# Substitutions in a nanobody designed against a DUF2789 protein

A glutamate stands out on one helix of the target, a DUF2789 domain-containing protein from Pseudomonadota. In the starting complex, it met both a tyrosine and an arginine of the binder, a 120-residue nanobody. Every structure and outcome described here was predicted by a model, and none was measured in an experiment.

Target sequence: MDTATRDLNTLFDQLGLASSDHDIEDFIHQHGGTLADSMHLHQAPFWNESQSKFLVEAVREDAEWAETVDTLSALLRH

Starting binder: QVQLVETGGGLVQAGGSLRLSCAASGNIDSIYIMGWFRQAPGKQRELVAAITRRRFTLYADSVKGRFTISRDNTKGSVYLQMNSLKPEDTAVYYCAATVRYSGGSRFKYWGRGTQVTVSS

Here is the predicted structure of the unmutated complex.
């Protein structure tokens, strides 16, 4: 895995999801509005346990992942 | 602190085009996402388009194919090219930005808005 690039496409690939720009846009449209203002991204109901754990650990351990996770969170809450 | 100033609004006939510009100032290096929202009288504010620092774009279904968002990371500017305008596009358009790396909250910084009016 190319860990030097921590963008949305790589995040989705790490989560085992379809990871093209179109796939990501579809994901955001499908799940937008399901994230309450007080809910952290990893707590969303559409993740499995492995995905949720990855999101928690990535944010904790890597500032570039934290930026990308925050970006996804903001896009989902619009 | 980030400040956002919109320009480019106005009156245009249906089928016409406008280009909105948003200039960011202050701590612009902290901006992750810039976007455009709009609000018509009596309606909720809605996302029109957003663009990330790495230029991933997201559009509302109602504007996809007609509007294009773009970003100049060097200037800290974001633009909205609006083509094939319809009377239902009439609204105040707001530039907005998010600067958070954690928590992933809603857009924190907002411009004053610019009026777009599309006449039939």
């Amino acid at each position: 895995m190319d860990t030097a690039t921590r963008d949305l496409n790589t995040l989705f690939d790490q989560l085992g999801l379809a990871s093209s720009d179109h796939d990501i846009e579809d994901f955001i449209h499908q799940h937008g509005g399901t994230l309450a203002d007080s809910m952290h991204l990893h707590q969303a109901p559409f993740w499995n346990e492995s995905q949720s754990k990855f999101l928690v650990e990535a944010v904790r351990e890597d500032a570039e992942w934290a930026e990308t996770v925050d970006t996804l969170s903001a896009l989902l809450r619009h | 602190q980030v400040q956002l100033v919109e320009t480019g609004g106005g009156l245009v006939q249906a089928g016409g085009s406008l280009r909105l510009s948003c200039a960011a100032s202050g701590n612009i290096d902290s901006i992750y996402i810039m976007g455009w929202f709009r609000q018509a009288p009596g309606k909720q504010r809605e996302l029109v388009a957003a663009i990330t620092r790495r230029r991933f774009t997201l559009y509302a279904d109602s504007v996809k194919g007609r509007f294009t968002i773009s970003r100049d990371n060097t200037k800290g500017s974001v633009y909205l090219q609006m083509n094939s305008l319809k009377p239902e596009d009439t609204a105040v358009y707001y530039c907005a930005a998010t600067v958070r790396y954690s928590g992933g909250s809603r857009f924190k910084y907002w411009g004053r808005g610019t009026q777009v009016t599309v006449s039939s």

Numbering is sequential along each chain and follows no antibody scheme. Residues belong to the binder unless marked as the target's, and the parent is the best design so far.

That glutamate, target Glu67, touched Tyr32 in CDR1, the first binding loop, and formed a salt bridge with Arg53 in CDR2. Also in CDR2, Phe56 lay among target Leu8, Asp21, Ile24, Ile28 and Leu75, while CDR3 reached target Asp37 and Arg77.

Mutant 1. Given p.Thr52Ile and p.Arg54Lys in CDR2 and p.Ser105Asp in CDR3, the binder was predicted to bind about as well as before. Asp105 gained a salt bridge to target Arg77 and backbone hydrogen bonds with target Ala74 and Arg77. However, position 54 left target Asp7, and Phe56 lost target Ile24 and Ile28. Polar gains may have offset lost packing, and the starting design remained the parent.

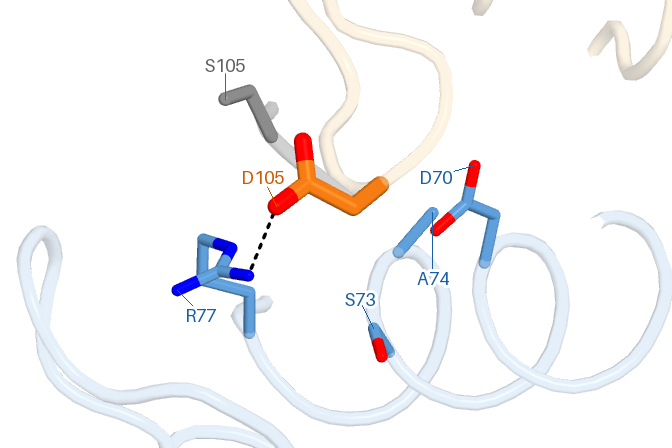
Close-up of p.Ser105Asp, with the old side chain in gray, the new one in orange, and target Asp70, Ser73, Ala74 and Arg77 in blue. These views use one predicted model apiece and draw its polar contacts as dashes; the text follows the consensus of the predictions, so the two can differ.

Mutant 2. Combining p.Arg54Asn in CDR2 with p.Gly103Glu in CDR3 made predicted binding no different. Asn54 only grazed target Asp7, where arginine had rested, and position 103 still had no steady partner. The Arg54 contact therefore seemed to contribute little. Neither substitution was kept.

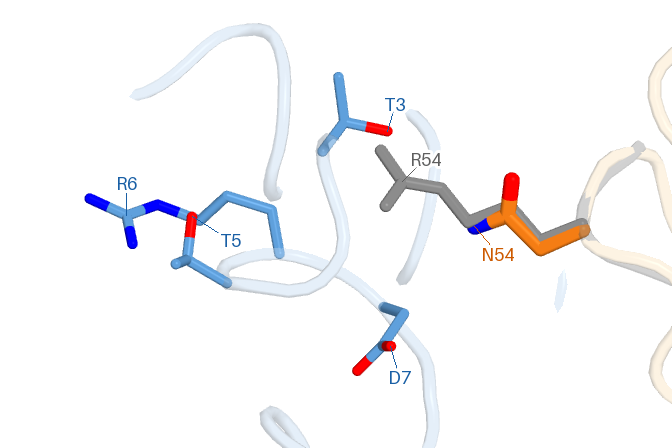
The p.Arg54Asn substitution with target Thr3, Thr5, Arg6 and Asp7.

Mutant 3. After p.Tyr32Gln in CDR1 and p.Gly104Ser in CDR3, the modeled interface was plausibly as stable as before. Gln32 replaced the ring's packing against target Glu67 with hydrogen bonds to that residue's backbone and to target Thr71. Ser104 preserved the backbone bond to target Arg77. Although Arg100 also gained a salt bridge to target Glu67, the exchange appeared even, and the parent stayed.

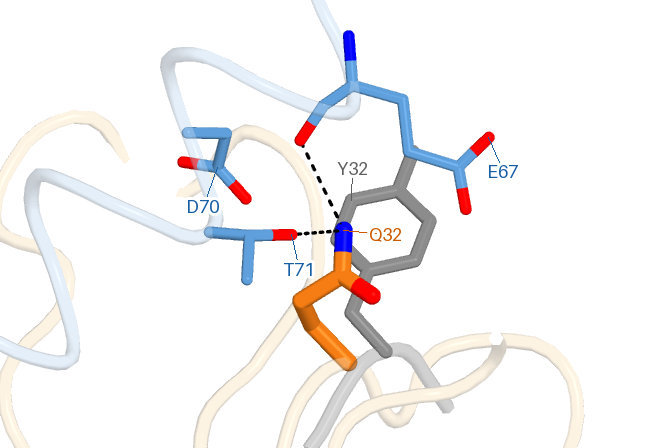
The p.Tyr32Gln substitution with target Glu67, Asp70 and Thr71.

Mutant 4. The modeled complex suggested that p.Ala50Pro and p.Arg54Lys in CDR2, with p.Gly104Arg in CDR3, loosened binding. Pro50 met target Leu75 and Arg104 met target His40, but Arg53 lost its salt bridge, Thr52 left target Thr71, and Phe56 left target Asp21. Proline restricts the backbone and may have displaced CDR2, though it was never tested alone. The set was dropped.

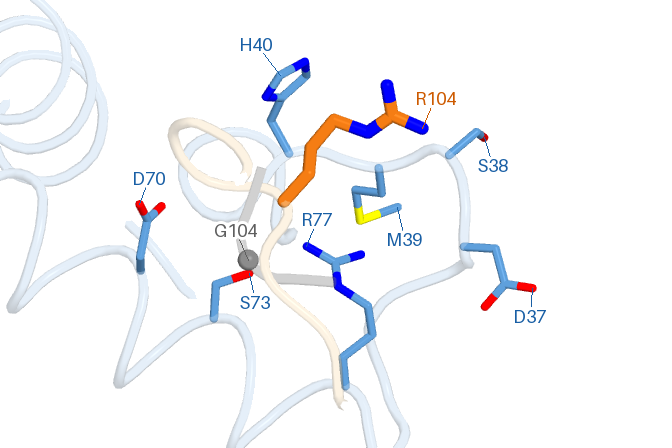
The p.Gly104Arg substitution with target Asp37 through His40, Asp70, Ser73 and Arg77.

Mutant 5. The variant with p.Thr52Arg and p.Arg54Asn in CDR2 and p.Tyr101Trp in CDR3 was expected to bind less tightly than the parent, and was discarded. It could not be placed reliably on the target, so contacts offered no explanation. A long arginine might have fitted poorly where the small Thr52 had touched target Thr71.

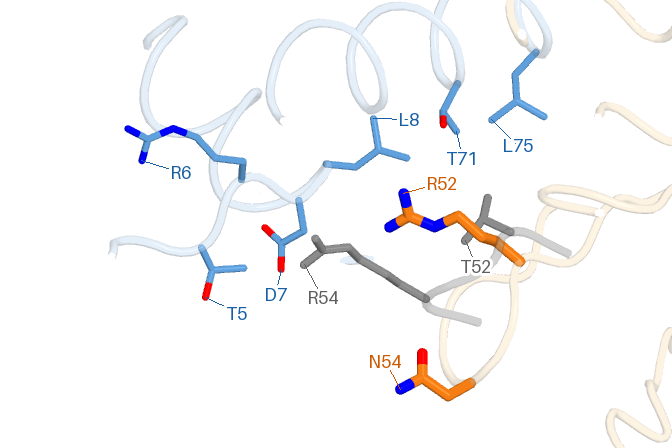
The p.Thr52Arg and p.Arg54Asn substitutions with target Thr5 through Leu8, Thr71 and Leu75.

Mutant 6. Against the parent, the variant with p.Tyr32Ile in CDR1 and p.Ser105Arg and p.Arg106Ser in CDR3 won on predicted affinity, becoming the new parent. Ile32 lay against target Asp70 as well as Glu67, and Arg100 formed a salt bridge to the latter. Arg105 had no steady partner, while position 106 gave up its bridge to target Asp37. Broader packing at position 32 may have helped, but no substitution could be credited alone.

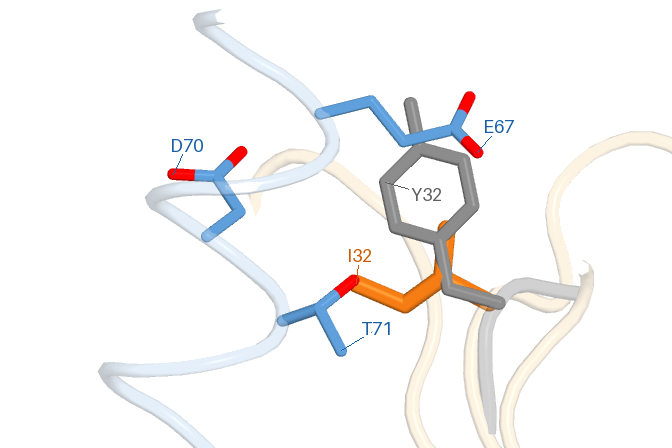
The p.Tyr32Ile substitution with target Glu67, Asp70 and Thr71.

Mutant 7. Given p.Gly104Arg alone in CDR3, the binder was predicted to bind no differently. Glycine had only brushed target Arg77, whereas arginine lay along target Asp37 and Ser38 and hydrogen-bonded to target His40 and the target Ser38 backbone. The cost of immobilizing a flexible side chain may have canceled these gains. The parent was retained.

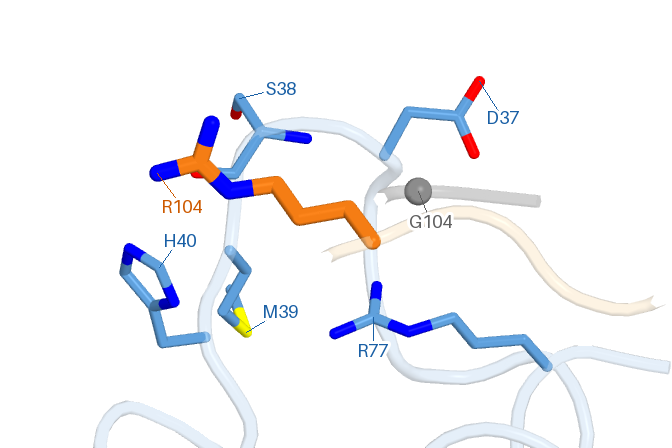
The p.Gly104Arg substitution with target Asp37, Ser38, Met39, His40 and Arg77.

Mutant 8. In CDR2, p.Tyr59Arg left computed binding about the same. Marginal contacts with target Glu25 and His29 became backbone hydrogen bonds, but no salt bridge appeared. The added charge apparently found little use, and the substitution was not kept.

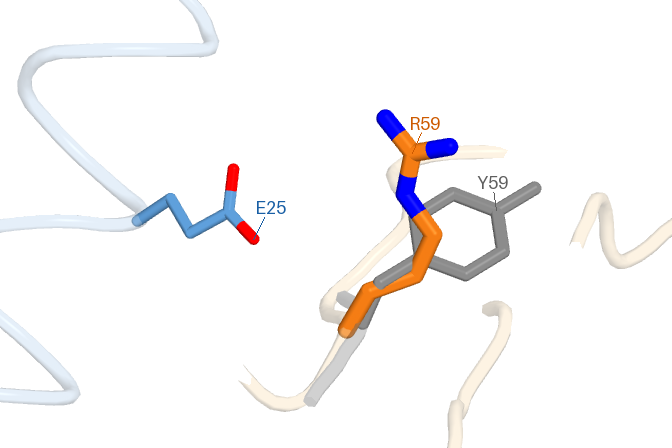
The p.Tyr59Arg substitution with target Glu25.

Mutant 9. After p.Ile32Arg in CDR1 and p.Leu58Tyr in CDR2, the interface was predicted to be far less stable, and the pair was rejected. No dependable arrangement of the complex emerged. Leu58 had fitted against target Glu25, Ile28 and His29, where a larger ring might have crowded the helix. Replacing the compact Ile32 could also have been responsible, despite its acidic neighbors.

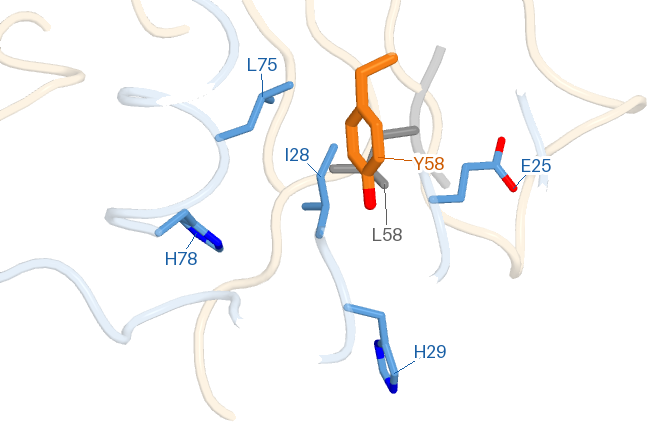
The p.Leu58Tyr substitution with target Glu25, Ile28, His29, Leu75 and His78.

Mutant 10. The CDR3 variant p.Arg105Ala was expected to bind as well as the parent. Arginine had made no lasting contact, and alanine only skimmed target Ala74 and Arg77, while Gly104 gained a backbone hydrogen bond to target Asp70. Neither side chain seemed to do much in this setting, and the parent stood.

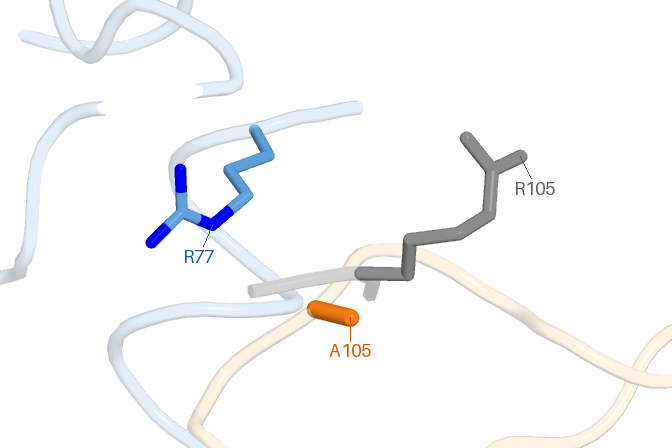
The p.Arg105Ala substitution with target Arg77, the old binder overlaid on the new pose.

Mutant 11. Against the parent, the CDR3 variant p.Tyr101His tied on predicted affinity and was not adopted. A glancing contact with target Asp70 became a backbone hydrogen bond. Such a bond may add little when it merely replaces one to water.

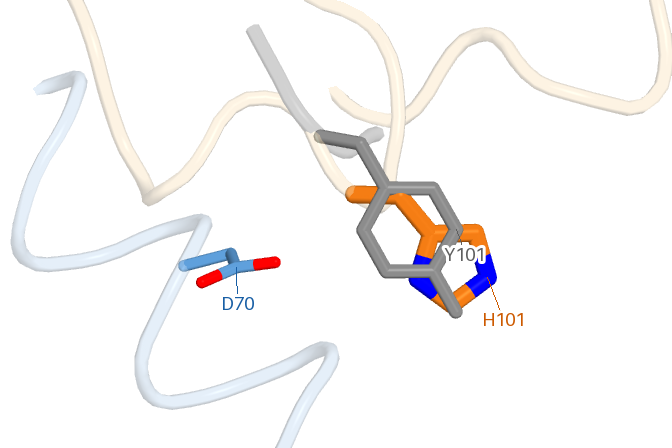
The p.Tyr101His substitution with target Asp70.

Mutant 12. Given p.Ile32Leu in CDR1, the binder was predicted to bind much as before. Leu32 still touched target Glu67 but no longer target Asp70, and Arg53 lost its salt bridge. The contacts did not explain why these losses were tolerated. Isoleucine stayed in the parent.

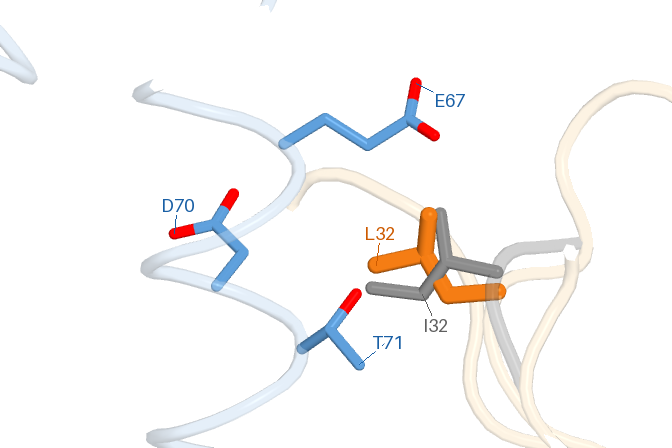
The p.Ile32Leu substitution with target Glu67, Asp70 and Thr71.

Mutant 13. Together, p.Ile32Val in CDR1, p.Phe56Tyr in CDR2 and p.Arg100Lys in CDR3 made predicted binding far weaker, and none was kept. The binder's placement was too uncertain to interpret. Phe56 had occupied a largely hydrophobic patch, where burying a tyrosine hydroxyl could be costly. Alternatively, lysine might have failed to reproduce the pairing of Arg100 with target Glu67.

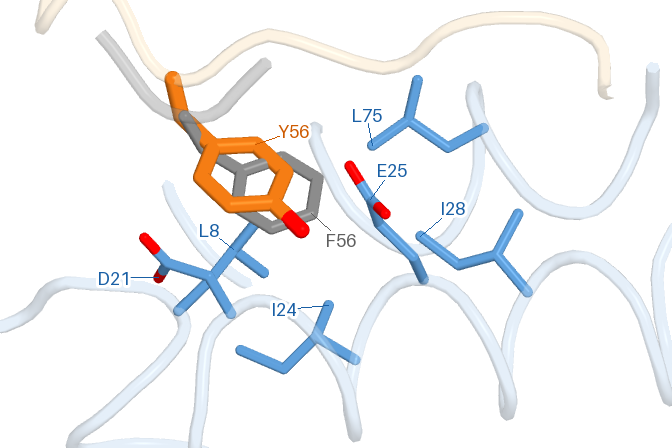
The p.Phe56Tyr substitution with target Leu8, Asp21, Ile24, Glu25, Ile28 and Leu75.

Mutant 14. After p.Ile33Thr in CDR1, again with p.Phe56Tyr and p.Arg100Lys, the modeled interface was plausibly far less stable. This mutant also lacked a trustworthy placement and was dropped. Threonine added polarity where Ile33 had met target Thr71 and Leu75, but the repeated loss cast suspicion on the shared substitutions, without separating them.

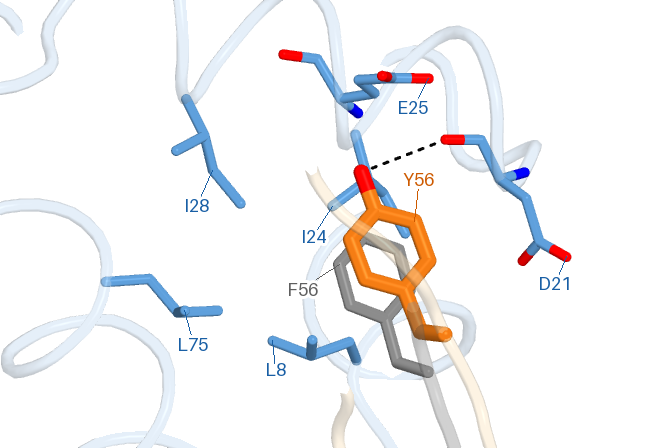
Target Leu8, Asp21, Ile24, Glu25, Ile28 and Leu75 around p.Phe56Tyr.

Mutant 15. The modeled complex suggested that p.Ile33Val in CDR1 with p.Gly104Arg in CDR3 tightened binding, and this became the parent. Val33 kept target Thr71 but released target Leu75. Arg104 stretched along target Asp37 through His40 and made a backbone hydrogen bond to target Arg77, while Thr98 gained target Ala74. Since p.Gly104Arg alone had tied in mutant 7, the gain appeared to require valine, by itself or in concert with arginine.

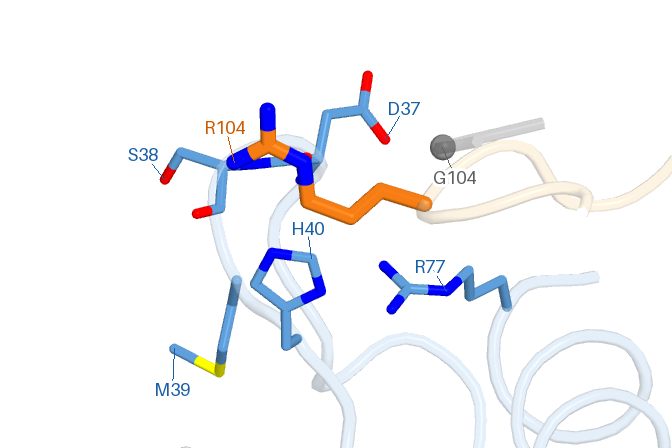
Target Asp37 through His40 and Arg77 around p.Gly104Arg.

Mutant 16. The p.Arg105Ala variant of this parent was expected to bind more tightly, and was carried forward. Arginine had only brushed target Arg77. Alanine settled against target Asp70, with backbone hydrogen bonds to target Asp70, Ser73, Ala74 and Arg77. Framework Phe37 gained target His78, although Arg100 traded its salt bridge for packing. The same substitution had tied in mutant 10, so a small side chain probably let CDR3 seat closely only in the background containing Val33 and Arg104.

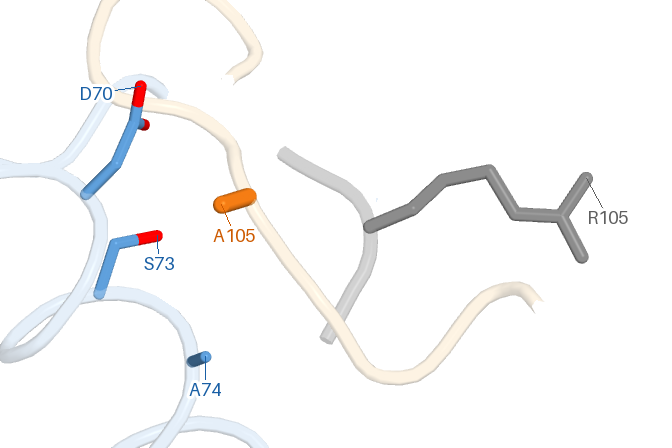
The p.Arg105Ala substitution with target Asp70, Ser73 and Ala74, the old binder overlaid on the new pose.

Mutant 17. Against the parent, the CDR2 variant p.Arg53Glu lost on predicted affinity and was rejected. The salt bridge to target Glu67 gave way to neighboring negative charges. Because mutant 12 had tolerated losing that bridge, repulsion may have mattered more than the missing attraction.

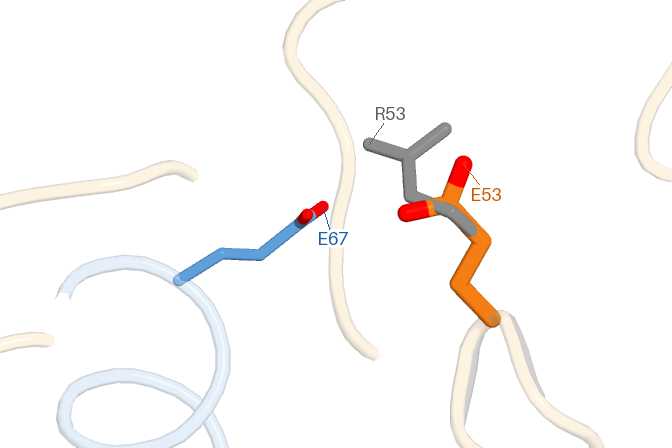
The p.Arg53Glu substitution with target Glu67.

Mutant 18. Given p.Arg53Lys and p.Leu58Gln in CDR2 and p.Phe107Leu in CDR3, the binder was predicted to bind worse, so the parent stayed. Lys53 preserved the salt bridge, but Gln58 abandoned target Ile28 and His29 for a hydrogen bond to target His78. Position 107 lost its faint contact with target Ala74, and Tyr101 and Ser102 lost backbone bonds. The loss of leucine's hydrophobic packing was a plausible cause, though not an isolated one.

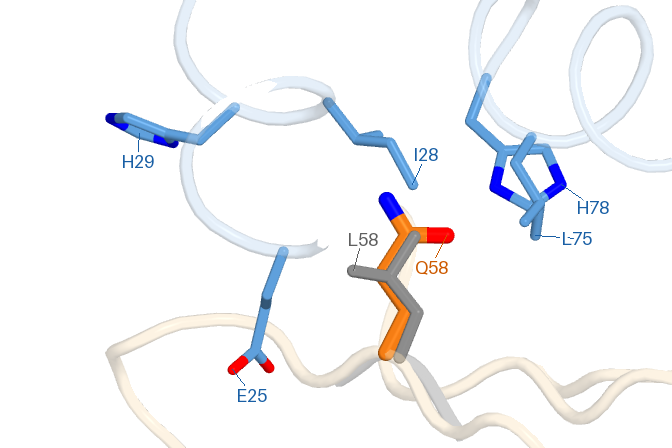
The p.Leu58Gln substitution with target Glu25, Ile28, His29, Leu75 and His78.

The best design overall was mutant 16, predicted to bind far better than the start, with a confidently modeled interface. It carried p.Tyr32Ile, p.Ile33Val, p.Gly104Arg, p.Ser105Ala and p.Arg106Ser.

Final binder: QVQLVETGGGLVQAGGSLRLSCAASGNIDSIIVMGWFRQAPGKQRELVAAITRRRFTLYADSVKGRFTISRDNTKGSVYLQMNSLKPEDTAVYYCAATVRYSGRASFKYWGRGTQVTVSS

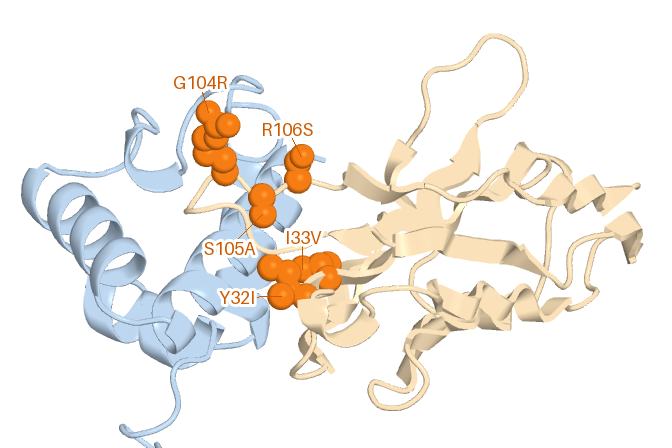
The whole final complex, with the target in pale blue, the binder in pale orange and the side chains that differ from the start as orange spheres.

The predictions favored hydrophobic side chains at positions 56 and 58, with phenylalanine among target Leu8, Ile24, Ile28 and Leu75, and leucine against target Ile28 and His29. Along target Glu67, Asp70 and Thr71, they favored a positive residue at 53 and the compact Ile32 and Val33, though leucine also served at 32. In CDR3, the preferred combination was a long Arg104 reaching target Met39 and His40, followed by the small Ala105 and Ser106, with backbone hydrogen bonds joining the loop to the target helix.

The clearest thing to avoid was a negative charge at 53. The predictions also disfavored Tyr56 together with Lys100 and, less certainly because other substitutions accompanied them, tyrosine or glutamine at 58, proline at 50 and arginine at 32 or 52.